# Fitting a nanobody to the calponin-homology domain of sperm flagellar protein 2

A helical surface that mixes hydrocarbon with hydroxyls and amides poses a chemical problem: covering its nonpolar patches also strips water from the polar groups beside them. A nanobody faced such a surface on the calponin-homology domain of mouse sperm flagellar protein 2. Every variant's structure and change in binding were computed, not measured.

Target: MSEILCQWLNQELRVSRTVSPKSFAKAFSNGYLIGEVLFKFELQSDFAEFSESRGSTAKLNNFSRLQPTLHLLGLQFDQNVAQSIITEKPGAATKLLYQLYIALQ

Starting nanobody: EVQLVESGGGLVQPGGSLTLSCAASGSTSSIVLYAWYRQAPGKKRELVAEIFGEDRKDYMDSVKGRFTISRDNAKNSVYLQMNSLRAEDTAVYYCAAIKWTGLGHPYTHWGQGTLVTVSS

This is the structural model for those sequences.
Amino acid sequence: MSEILCQWLNQELRVSRTVSPKSFAKAFSNGYLIGEVLFKFELQSDFAEFSESRGSTAKLNNFSRLQPTLHLLGLQFDQNVAQSIITEKPGAATKLLYQLYIALQ
Amino acid sequence: EVQLVESGGGLVQPGGSLTLSCAASGSTSSIVLYAWYRQAPGKKRELVAEIFGEDRKDYMDSVKGRFTISRDNAKNSVYLQMNSLRAEDTAVYYCAAIKWTGLGHPYTHWGQGTLVTVSS
């Protein structure tokens, strides 16, 4: 995982939770921090509706809310990508966040 | 469309057991999660148990160890095994299915509900 992503998230954007290479998959598994990043760029107006509740229902709701915004930014994102990130499949969250990093430059 | 039909509710004594069933039919391929909810009179509907994919299960704290959610893909059915029933478990139980839509909002299909009464 790129140390550039963690520096961007922690130091430039200052997201609400410190992210490390080891914690990356878990930190993004519920989609909340992705919503926070988009909100900081004024791209996710419904961020107040995002939940940090545990359980797959809350995570699915968050990722469903993200899809139109990610699509508008030209990112590859669908139900299968969401599932991969929710289940913390190696590299899944990193791949999405790298695309997001590039799109937001 | 997706249709969900619950069955197996009834009257049971405290400490007893029931198995609820939910038969799913229609366009079920985009359903990513099944859940059981319940609603007691005068209370908000609450999530009881969920199953994501084949075996990723989660439960509300008050039913852990007593209730088990499961699914049978061959029968397109979802089950809730309820053991050690208590008076506070009395409610209408609803099967729910969450469908991925891509429209930026969750879409949940609901069954009609099945009444569980635990008499004390």
């Amino acid at each position: 995982m790129s140390e550039i992503l963690c520096q961007w998230l922690n130091q430039e954007l200052r997201v609400s939770r410190t992210v490390s290479p080891k914690s990356f998959a878990k930190a993004f598994s519920n989609g909340y921090l992705i919503g926070e990043v988009l909100f900081k760029f004024e791209l996710q107006s419904d961020f107040a509706e995002f939940s940090e509740s545990r359980g797959s229902t809350a995570k699915l709701n968050n990722f469903s809310r993200l899809q139109p915004t990610l699509h508008l930014l030209g990112l590859q994102f669908d139900q299968n990508v969401a599932q991969s990130i929710i289940t913390e499949k190696p590299g899944a969250a990193t791949k999405l966040l790298y695309q997001l990093y590039i799109a937001l430059q | 469309e997706v249709q969900l039909v619950e069955s197996g509710g009834g009257l049971v004594q405290p400490g007893g057991s029931l198995t609820l069933s939910c038969a799913a039919s229609g366009s079920t391929s985009s359903i990513v999660l099944y859940a059981w909810y319940r609603q007691a009179p005068g209370k908000k509907r609450e999530l009881v148990a969920e199953i994501f994919g084949e075996d990723r299960k989660d439960y509300m704290d008050s039913v852990k160890g007593r209730f088990t959610i499961s699914r049978d893909n061959a029968k397109n059915s979802v089950y809730l095994q309820m053991n050690s029933l208590r008076a506070e478990d009395t409610a209408v139980y609803y099967c729910a299915a969450i469908k991925w839509t891509g429209l930026g909002h969750p879409y949940t299909h609901w069954g009609q509900g099945t009444l569980v009464t635990v008499s004390s």

Numbering ran sequentially along each chain, without an antibody scheme. At the start, binder Val32 and Leu33 in CDR1 and Phe52 in CDR2 lay against target Leu60, while binder Glu50 hydrogen-bonded to target Ser56 and Thr57. In CDR3, Trp100 sat among target residues including Leu60, Phe63, Gln67 and Phe77. Each set of replacements was made in the best nanobody so far, called the working design.

## The surface around target Ser56 and Thr57

The Phe52Leu/Arg56Thr design was predicted to gain affinity for the target. Leucine kept the phenylalanine's contacts with target Ser56, Leu60, Gln83 and Ile86. Threonine still touched target Thr87 but removed a positive charge from beside target Lys59. Relief of that repulsion was a plausible cause, although the replacements were not tested separately. Both entered the working design.

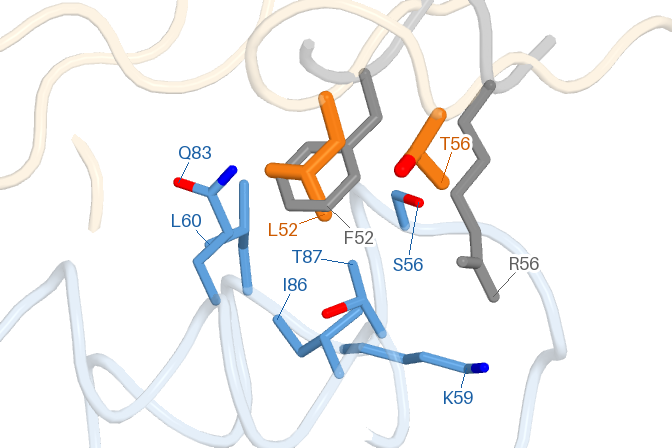
Phe52Leu/Arg56Thr, with old side chains in gray, new ones in orange, and target residues including Lys59, Leu60, Ile86 and Thr87 in blue. These views use one predicted model apiece and draw its polar contacts as dashes; only those that persist from model to model count as bonds in the text.

After Leu33His/Ile98Thr/His105Gln, predicted binding appeared reduced. Binder His33 hydrogen-bonded to target Thr57 where leucine had packed, Thr98 only grazed that residue, and Gln105 stayed peripheral. Binder Glu50 also lost its hydrogen bonds to target Thr57. The added polarity seemed a poor exchange for nonpolar packing, and the design was set aside.

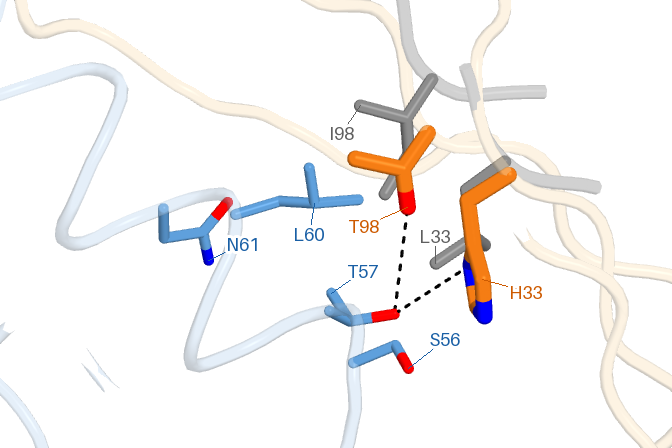
Leu33His/Ile98Thr beside target Ser56, Thr57, Leu60 and Asn61.

The Ser30Asn/Glu50His/Gly102Gln design's computed affinity sank far below the working design's, and no reliable bound structure emerged. Binder Ser30 and Gly102 had been marginal, whereas Glu50 had accepted hydrogen bonds from the backbone of target Ser56 and Thr57. A carboxylate suits the exposed NH groups at the start of a helix, making its loss the leading suspect.

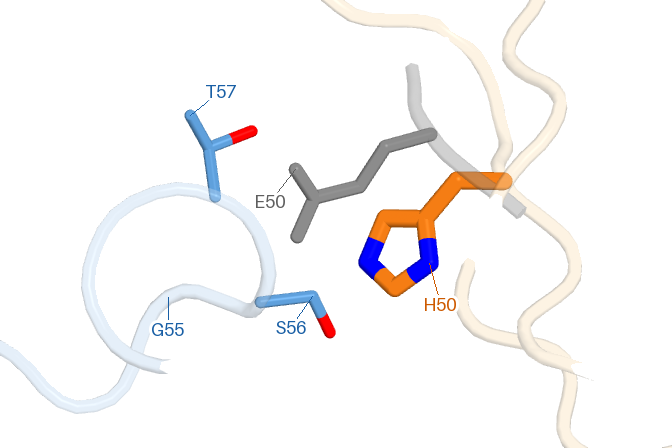
Glu50His with target Gly55, Ser56 and Thr57.

Modelled binding by Asp58Asn/Gly104Lys trailed that of the working design. Binder Asn58 remained at the fringe, while Lys104 reached target Asp46 and bonded through its backbone to target Arg65. Across the interface, binder Glu50 traded its bonds to target Thr57 for another to Ser56, and binder Leu52 left that serine. New contacts at one edge may have disturbed the other.

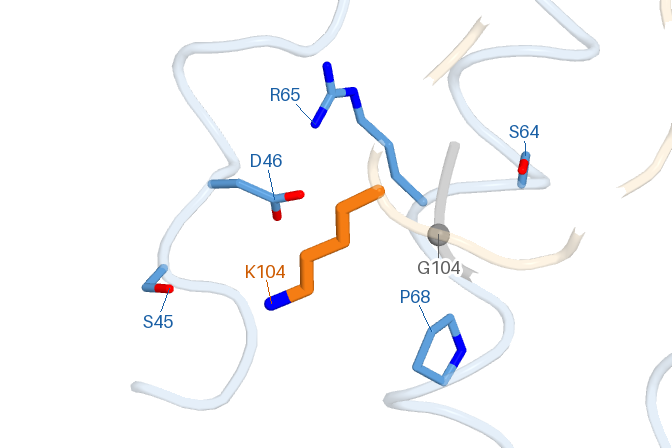
Gly104Lys near target Asp46, Ser64, Arg65 and Pro68.

## The patch around target Leu60 and its borders

Leu52Gln/Gly104His was expected to lose much of the working design's affinity, and the nanobody could not be placed with confidence. Binder Leu52 had covered target Leu60 and Ile86, where an amide would probably pay for shedding water and gain little. Histidine in place of the flexible, lightly engaged Gly104 could also have contributed.

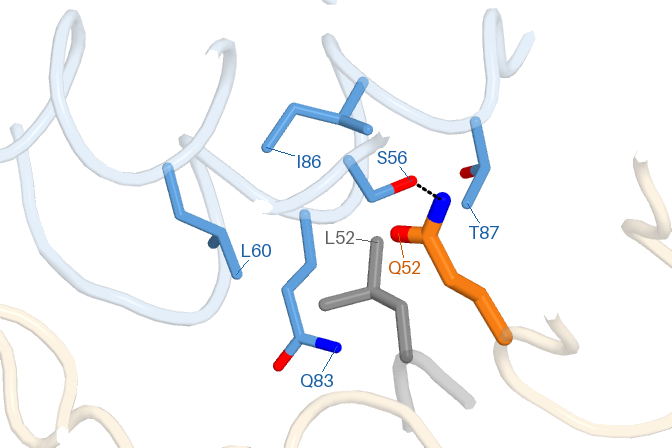
Leu52Gln among target Ser56, Leu60, Gln83, Ile86 and Thr87.

After Ser30Thr/Ile98Leu, computed binding seemed unchanged. Threonine skimmed target Gln79 as serine had, and binder residue 98 shifted its packing from target Thr57 to Leu60. That position apparently accepted another aliphatic shape, but without a gain neither replacement was kept.

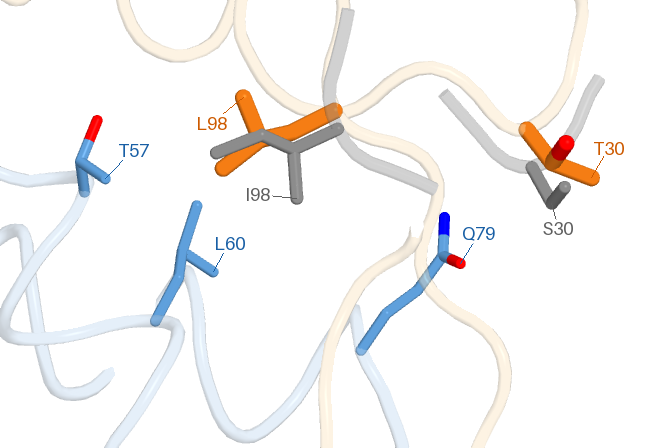
Ser30Thr/Ile98Leu with target Thr57, Leu60 and Gln79.

The Glu50Arg/Trp100Gln design's predicted affinity fell far below the working design's, leaving no dependable complex. Arginine put a positive hydrogen-bond donor where the target backbone had used an acceptor. Glutamine removed the broad ring that had rested against target Leu60, Phe63, Phe77 and Ala82. Either change might have been enough.

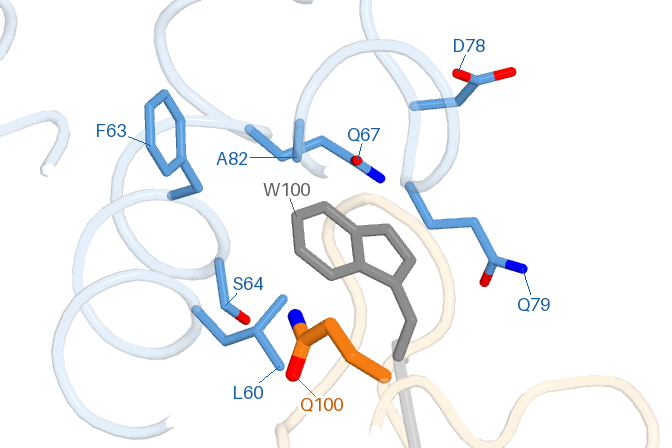
Trp100Gln laid onto the earlier design's pose, with target Leu60, Phe63, Gln67 and Ala82.

Modelled binding by Leu33Asp/Ile98Tyr lagged far behind that of the working design, with no trustworthy arrangement of the chains. Binder Leu33 and Ile98 had both packed against target Thr57, and the leucine also against target Ser56 and Leu60. Burying a charge there, crowding in an aromatic ring, or both could have spoiled the fit.

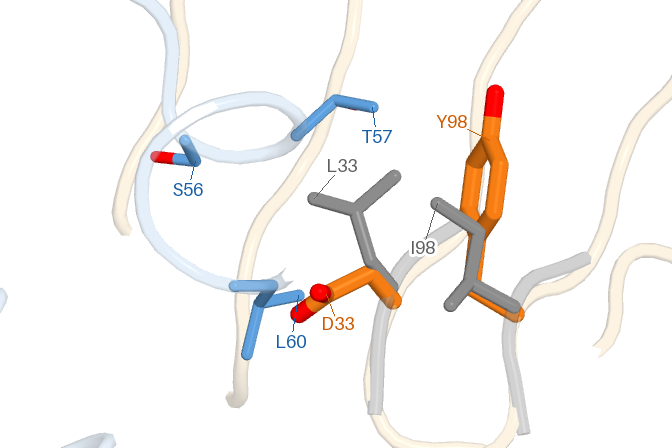
Leu33Asp/Ile98Tyr laid onto the earlier design's pose, beside target Ser56, Thr57 and Leu60.

Glu50Leu/Gly53Gln/His105Asn was predicted to lose affinity heavily, and its position on the target was uncertain. Binder Gly53 and His105 had made only glancing contact. A leucine side chain could not reproduce the glutamate's hydrogen bonds, so suspicion again fell on position 50, though it was never changed alone.

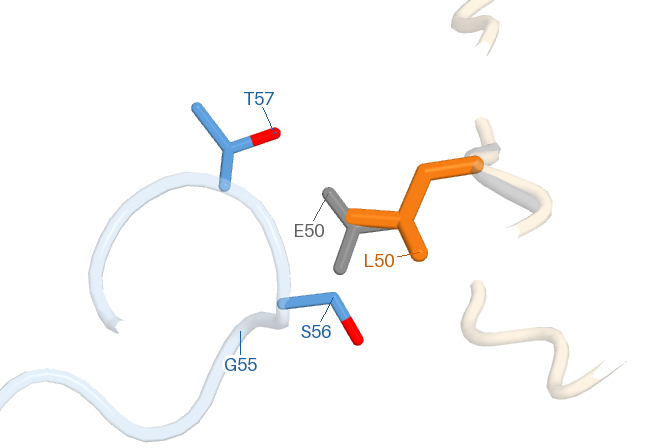
Glu50Leu laid onto the earlier design's pose, with target Gly55, Ser56 and Thr57.

## The target helix from Ser56 to Pro68

After Ser30Thr/Gly102Asn, predicted binding looked about the same. The new side chains only brushed target Gln79 and Gln67, respectively. The backbone of binder Thr101 gained a hydrogen bond to target Gln67 without evident benefit, and the working design stood.

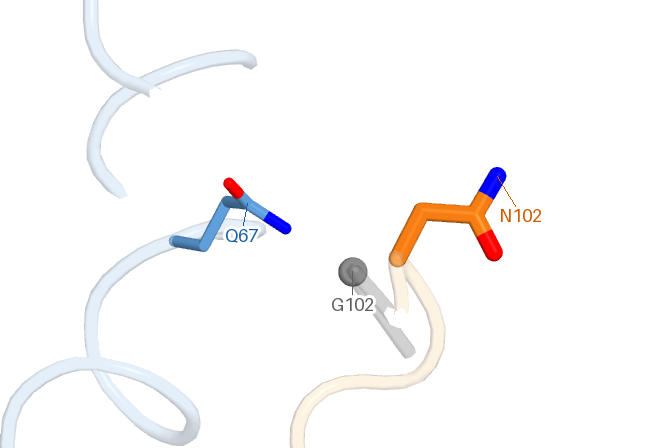
Gly102Asn beside target Gln67.

The Thr56Gln/Leu103Gly/His105Phe design's computed affinity dropped below the working design's. Glutamine maintained contact with target Thr87, glycine made backbone hydrogen bonds with target Ser64, and phenylalanine found no stable partner. Binder Glu50 lost its bonds to target Thr57. A more flexible loop or an unpartnered ring may have offset the new bonds.

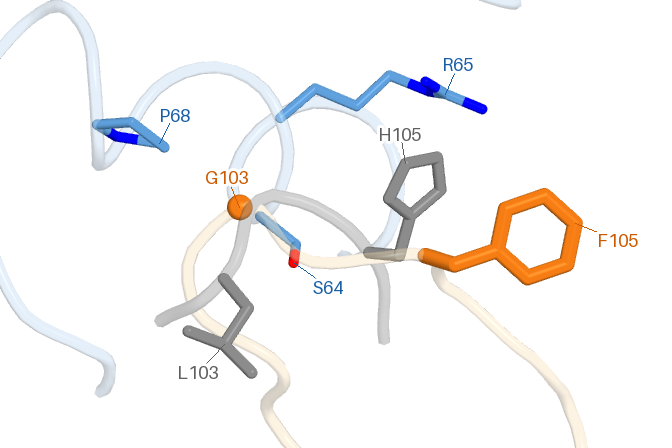
Leu103Gly/His105Phe near target Ser64, Arg65 and Pro68.

Modelled binding by Leu33Lys/Thr56Ser fell far short of the working design's. Lysine hydrogen-bonded to target Ser56 and Thr57 but gave up the leucine's packing, including that on target Leu60. Binder Glu50 lost its hold on the target backbone, and the new serine hardly reached target Thr87. Like the earlier histidine and aspartate designs, this suggested that position 33 was better left nonpolar.

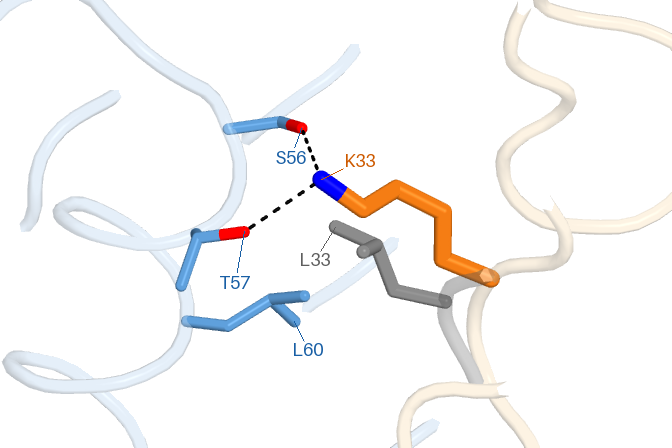
Leu33Lys with target Ser56, Thr57 and Leu60.

Ser30Asp/Ile98Val was expected to keep the working design's affinity and was not adopted. Aspartate had no lasting contact, while valine lay against target Thr57 and Leu60. Binder Glu50 again exchanged its bonds to target Thr57 for another to Ser56, and binder Gly104 gained a backbone bond with target Ser64. That glutamate shift therefore could not, by itself, explain the earlier losses.

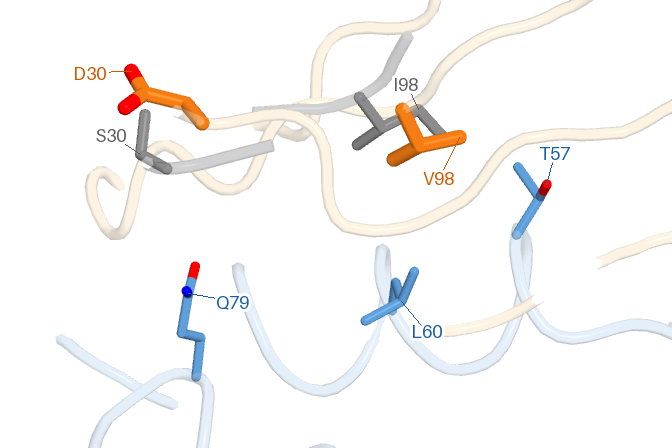
Ser30Asp/Ile98Val with target Thr57, Leu60 and Gln79.

The Gly53Gln/Trp100Tyr design's predicted affinity sank far below the working design's. Tyrosine kept the hydrogen bond to target Gln67 and added one to the backbone of target Phe63, but no longer covered target Leu60, Phe77 or Ala82. Binder Gln53 bonded to target Gln83, and binder Glu54 formed a salt bridge with target Lys89. These polar gains apparently could not replace the larger ring's packing, although losing the glycine may also have hurt.

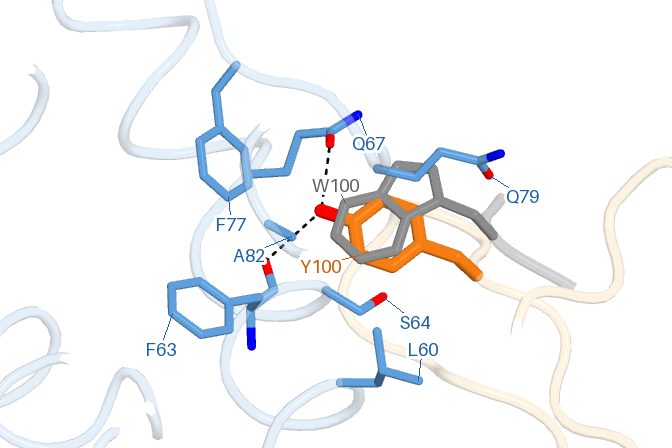
Trp100Tyr among target Leu60, Phe63, Gln67, Phe77 and Ala82.

## CDR3 and the rim of the interface

Modelled binding by Gly102Ser/Pro106Leu/Tyr107Leu surpassed that of the working design. Proline had touched only target Asn61, whereas binder Leu106 also reached target Leu60 and Ser64. Binder Ser102 stayed marginal and Leu107 had no persistent contact, while the backbone of binder Gly104 bonded to target Ser64. Wider packing at position 106 was the likeliest explanation, though unproven, and all three replacements were carried forward.

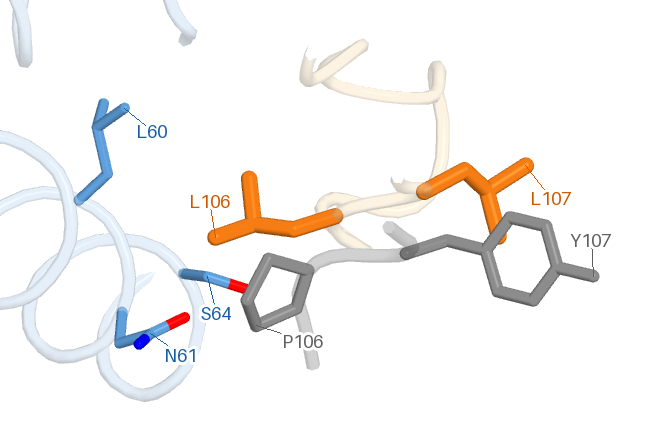
Pro106Leu/Tyr107Leu with target Leu60, Asn61 and Ser64.

Thr56Ala/Gly104Lys/Leu106Ile was predicted to lose affinity relative to this new working design. Lysine formed a salt bridge with target Asp46 but lacked the glycine's backbone bond to target Ser64. Isoleucine, which branches nearer the backbone than leucine, also lost that serine, and alanine scarcely met target Thr87. The salt bridge seemingly did not repay the looser fit.

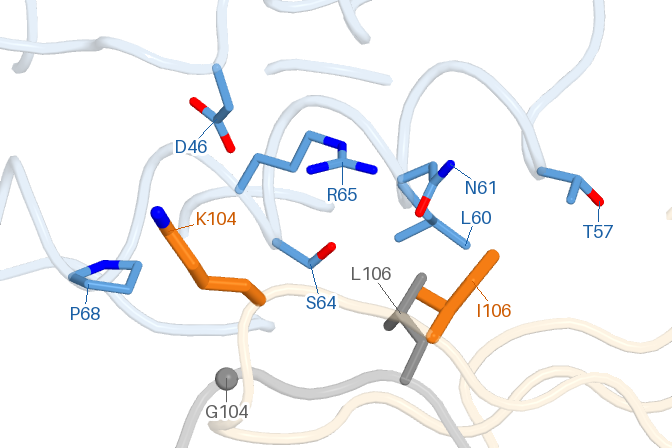
Gly104Lys/Leu106Ile near target Asp46, Leu60, Asn61, Ser64 and Arg65.

After Thr56His/Gly104Asn, computed binding appeared improved. Histidine rested against target Thr87, which threonine by then only grazed, and asparagine exchanged the glycine's bond to target Ser64 for packing on target Pro68. Hydrogen bonds also formed between binder Asp58 and target Ser56, and between the binder's Thr101 backbone and target Gln67. A closer fit at either edge may have helped, and both replacements joined the working design.

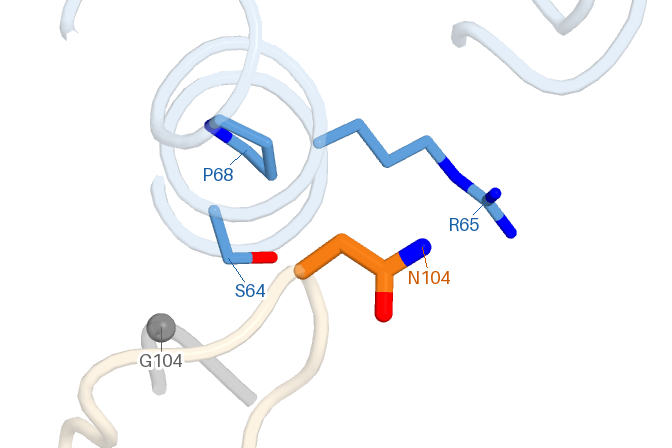
Gly104Asn, with the old binder laid onto the new pose, beside target Ser64, Arg65 and Pro68.

The Gly53Ser/Thr101His design's predicted affinity fell below the working design's. Serine found no steady partner, and the backbone bonds from binder residues 101 and 103 to target Gln67 disappeared. Binder Leu52 also left target Leu60, and binder Asp58 lost its bond to target Ser56. Such scattered losses suggested altered loop shapes.

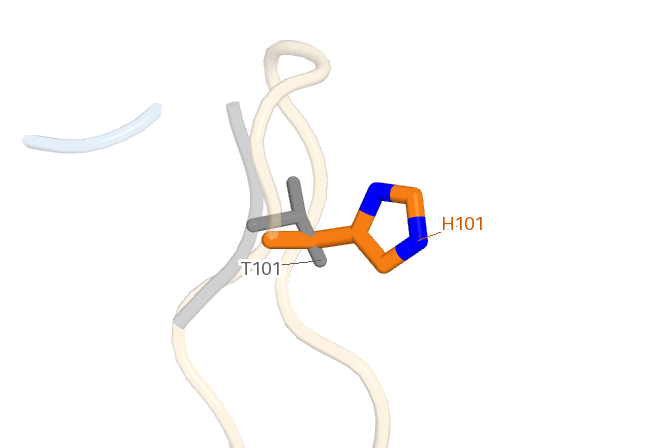
Thr101His, with no target residue close enough to be drawn.

Modelled binding by Val32Gly/Thr101Asn/Asn104Arg trailed the working design's by a wide margin. Glycine removed the valine's contact with target Leu60, which binder Leu52 also left, and the CDR3 backbone bonds to target Gln67 were lost. Arginine stayed against target Pro68 and paired with target Asp46, but that apparently could not compensate for thinner packing at the centre.

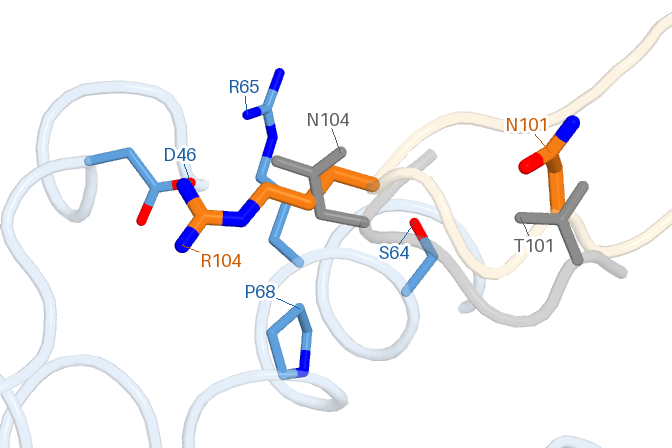
Thr101Asn/Asn104Arg with target Asp46, Ser64, Arg65 and Pro68.

## The interface as a whole

The best design overall carried Phe52Leu/Arg56His/Gly102Ser/Gly104Asn/Pro106Leu/Tyr107Leu. It had a confidently modelled interface and was predicted to bind far better than the starting nanobody.

Final nanobody: EVQLVESGGGLVQPGGSLTLSCAASGSTSSIVLYAWYRQAPGKKRELVAEILGEDHKDYMDSVKGRFTISRDNAKNSVYLQMNSLRAEDTAVYYCAAIKWTSLNHLLTHWGQGTLVTVSS

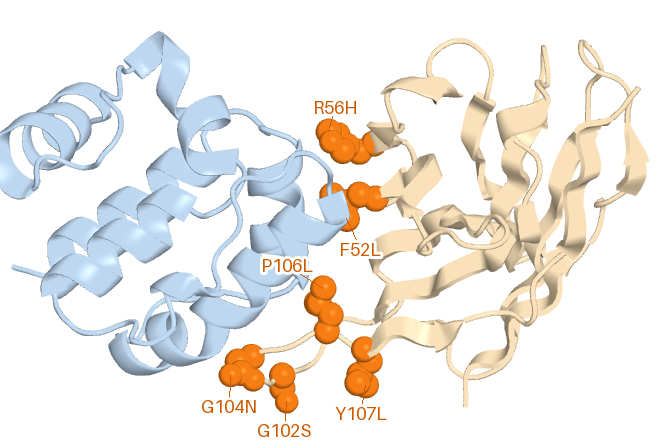
The final complex, with the target in pale blue, the binder in pale orange, and side chains that differ from the start as orange spheres.

Because replacements always came in groups, each positional preference remained an inference. The predictions favored a nonpolar cover over target Leu60, built from binder Val32, Leu33, Leu52, Trp100 and Leu106, with the tryptophan extending to target Phe63, Phe77 and Ala82. Beside it they favored glutamate at binder position 50, facing the backbone of target Ser56 and Thr57, and an aliphatic residue at binder position 98, where isoleucine, leucine and valine performed similarly.

At the rim, they favored binder His56 against target Thr87, binder Asn104 against target Pro68, and a CDR3 backbone able to bond to target Gln67. Binder positions 30 and 102 tolerated small polar side chains.

The predictions argued against replacing binder Glu50 or Trp100, putting polar groups at 33 or 52, stripping the side chain from 32, or adding one at 53. They also disfavored designs with arginine at binder position 56, near target Lys59, or with lysine or arginine at 104. Extra hydrogen bonds and salt bridges did not rescue predicted binding in designs that gave up the central packing.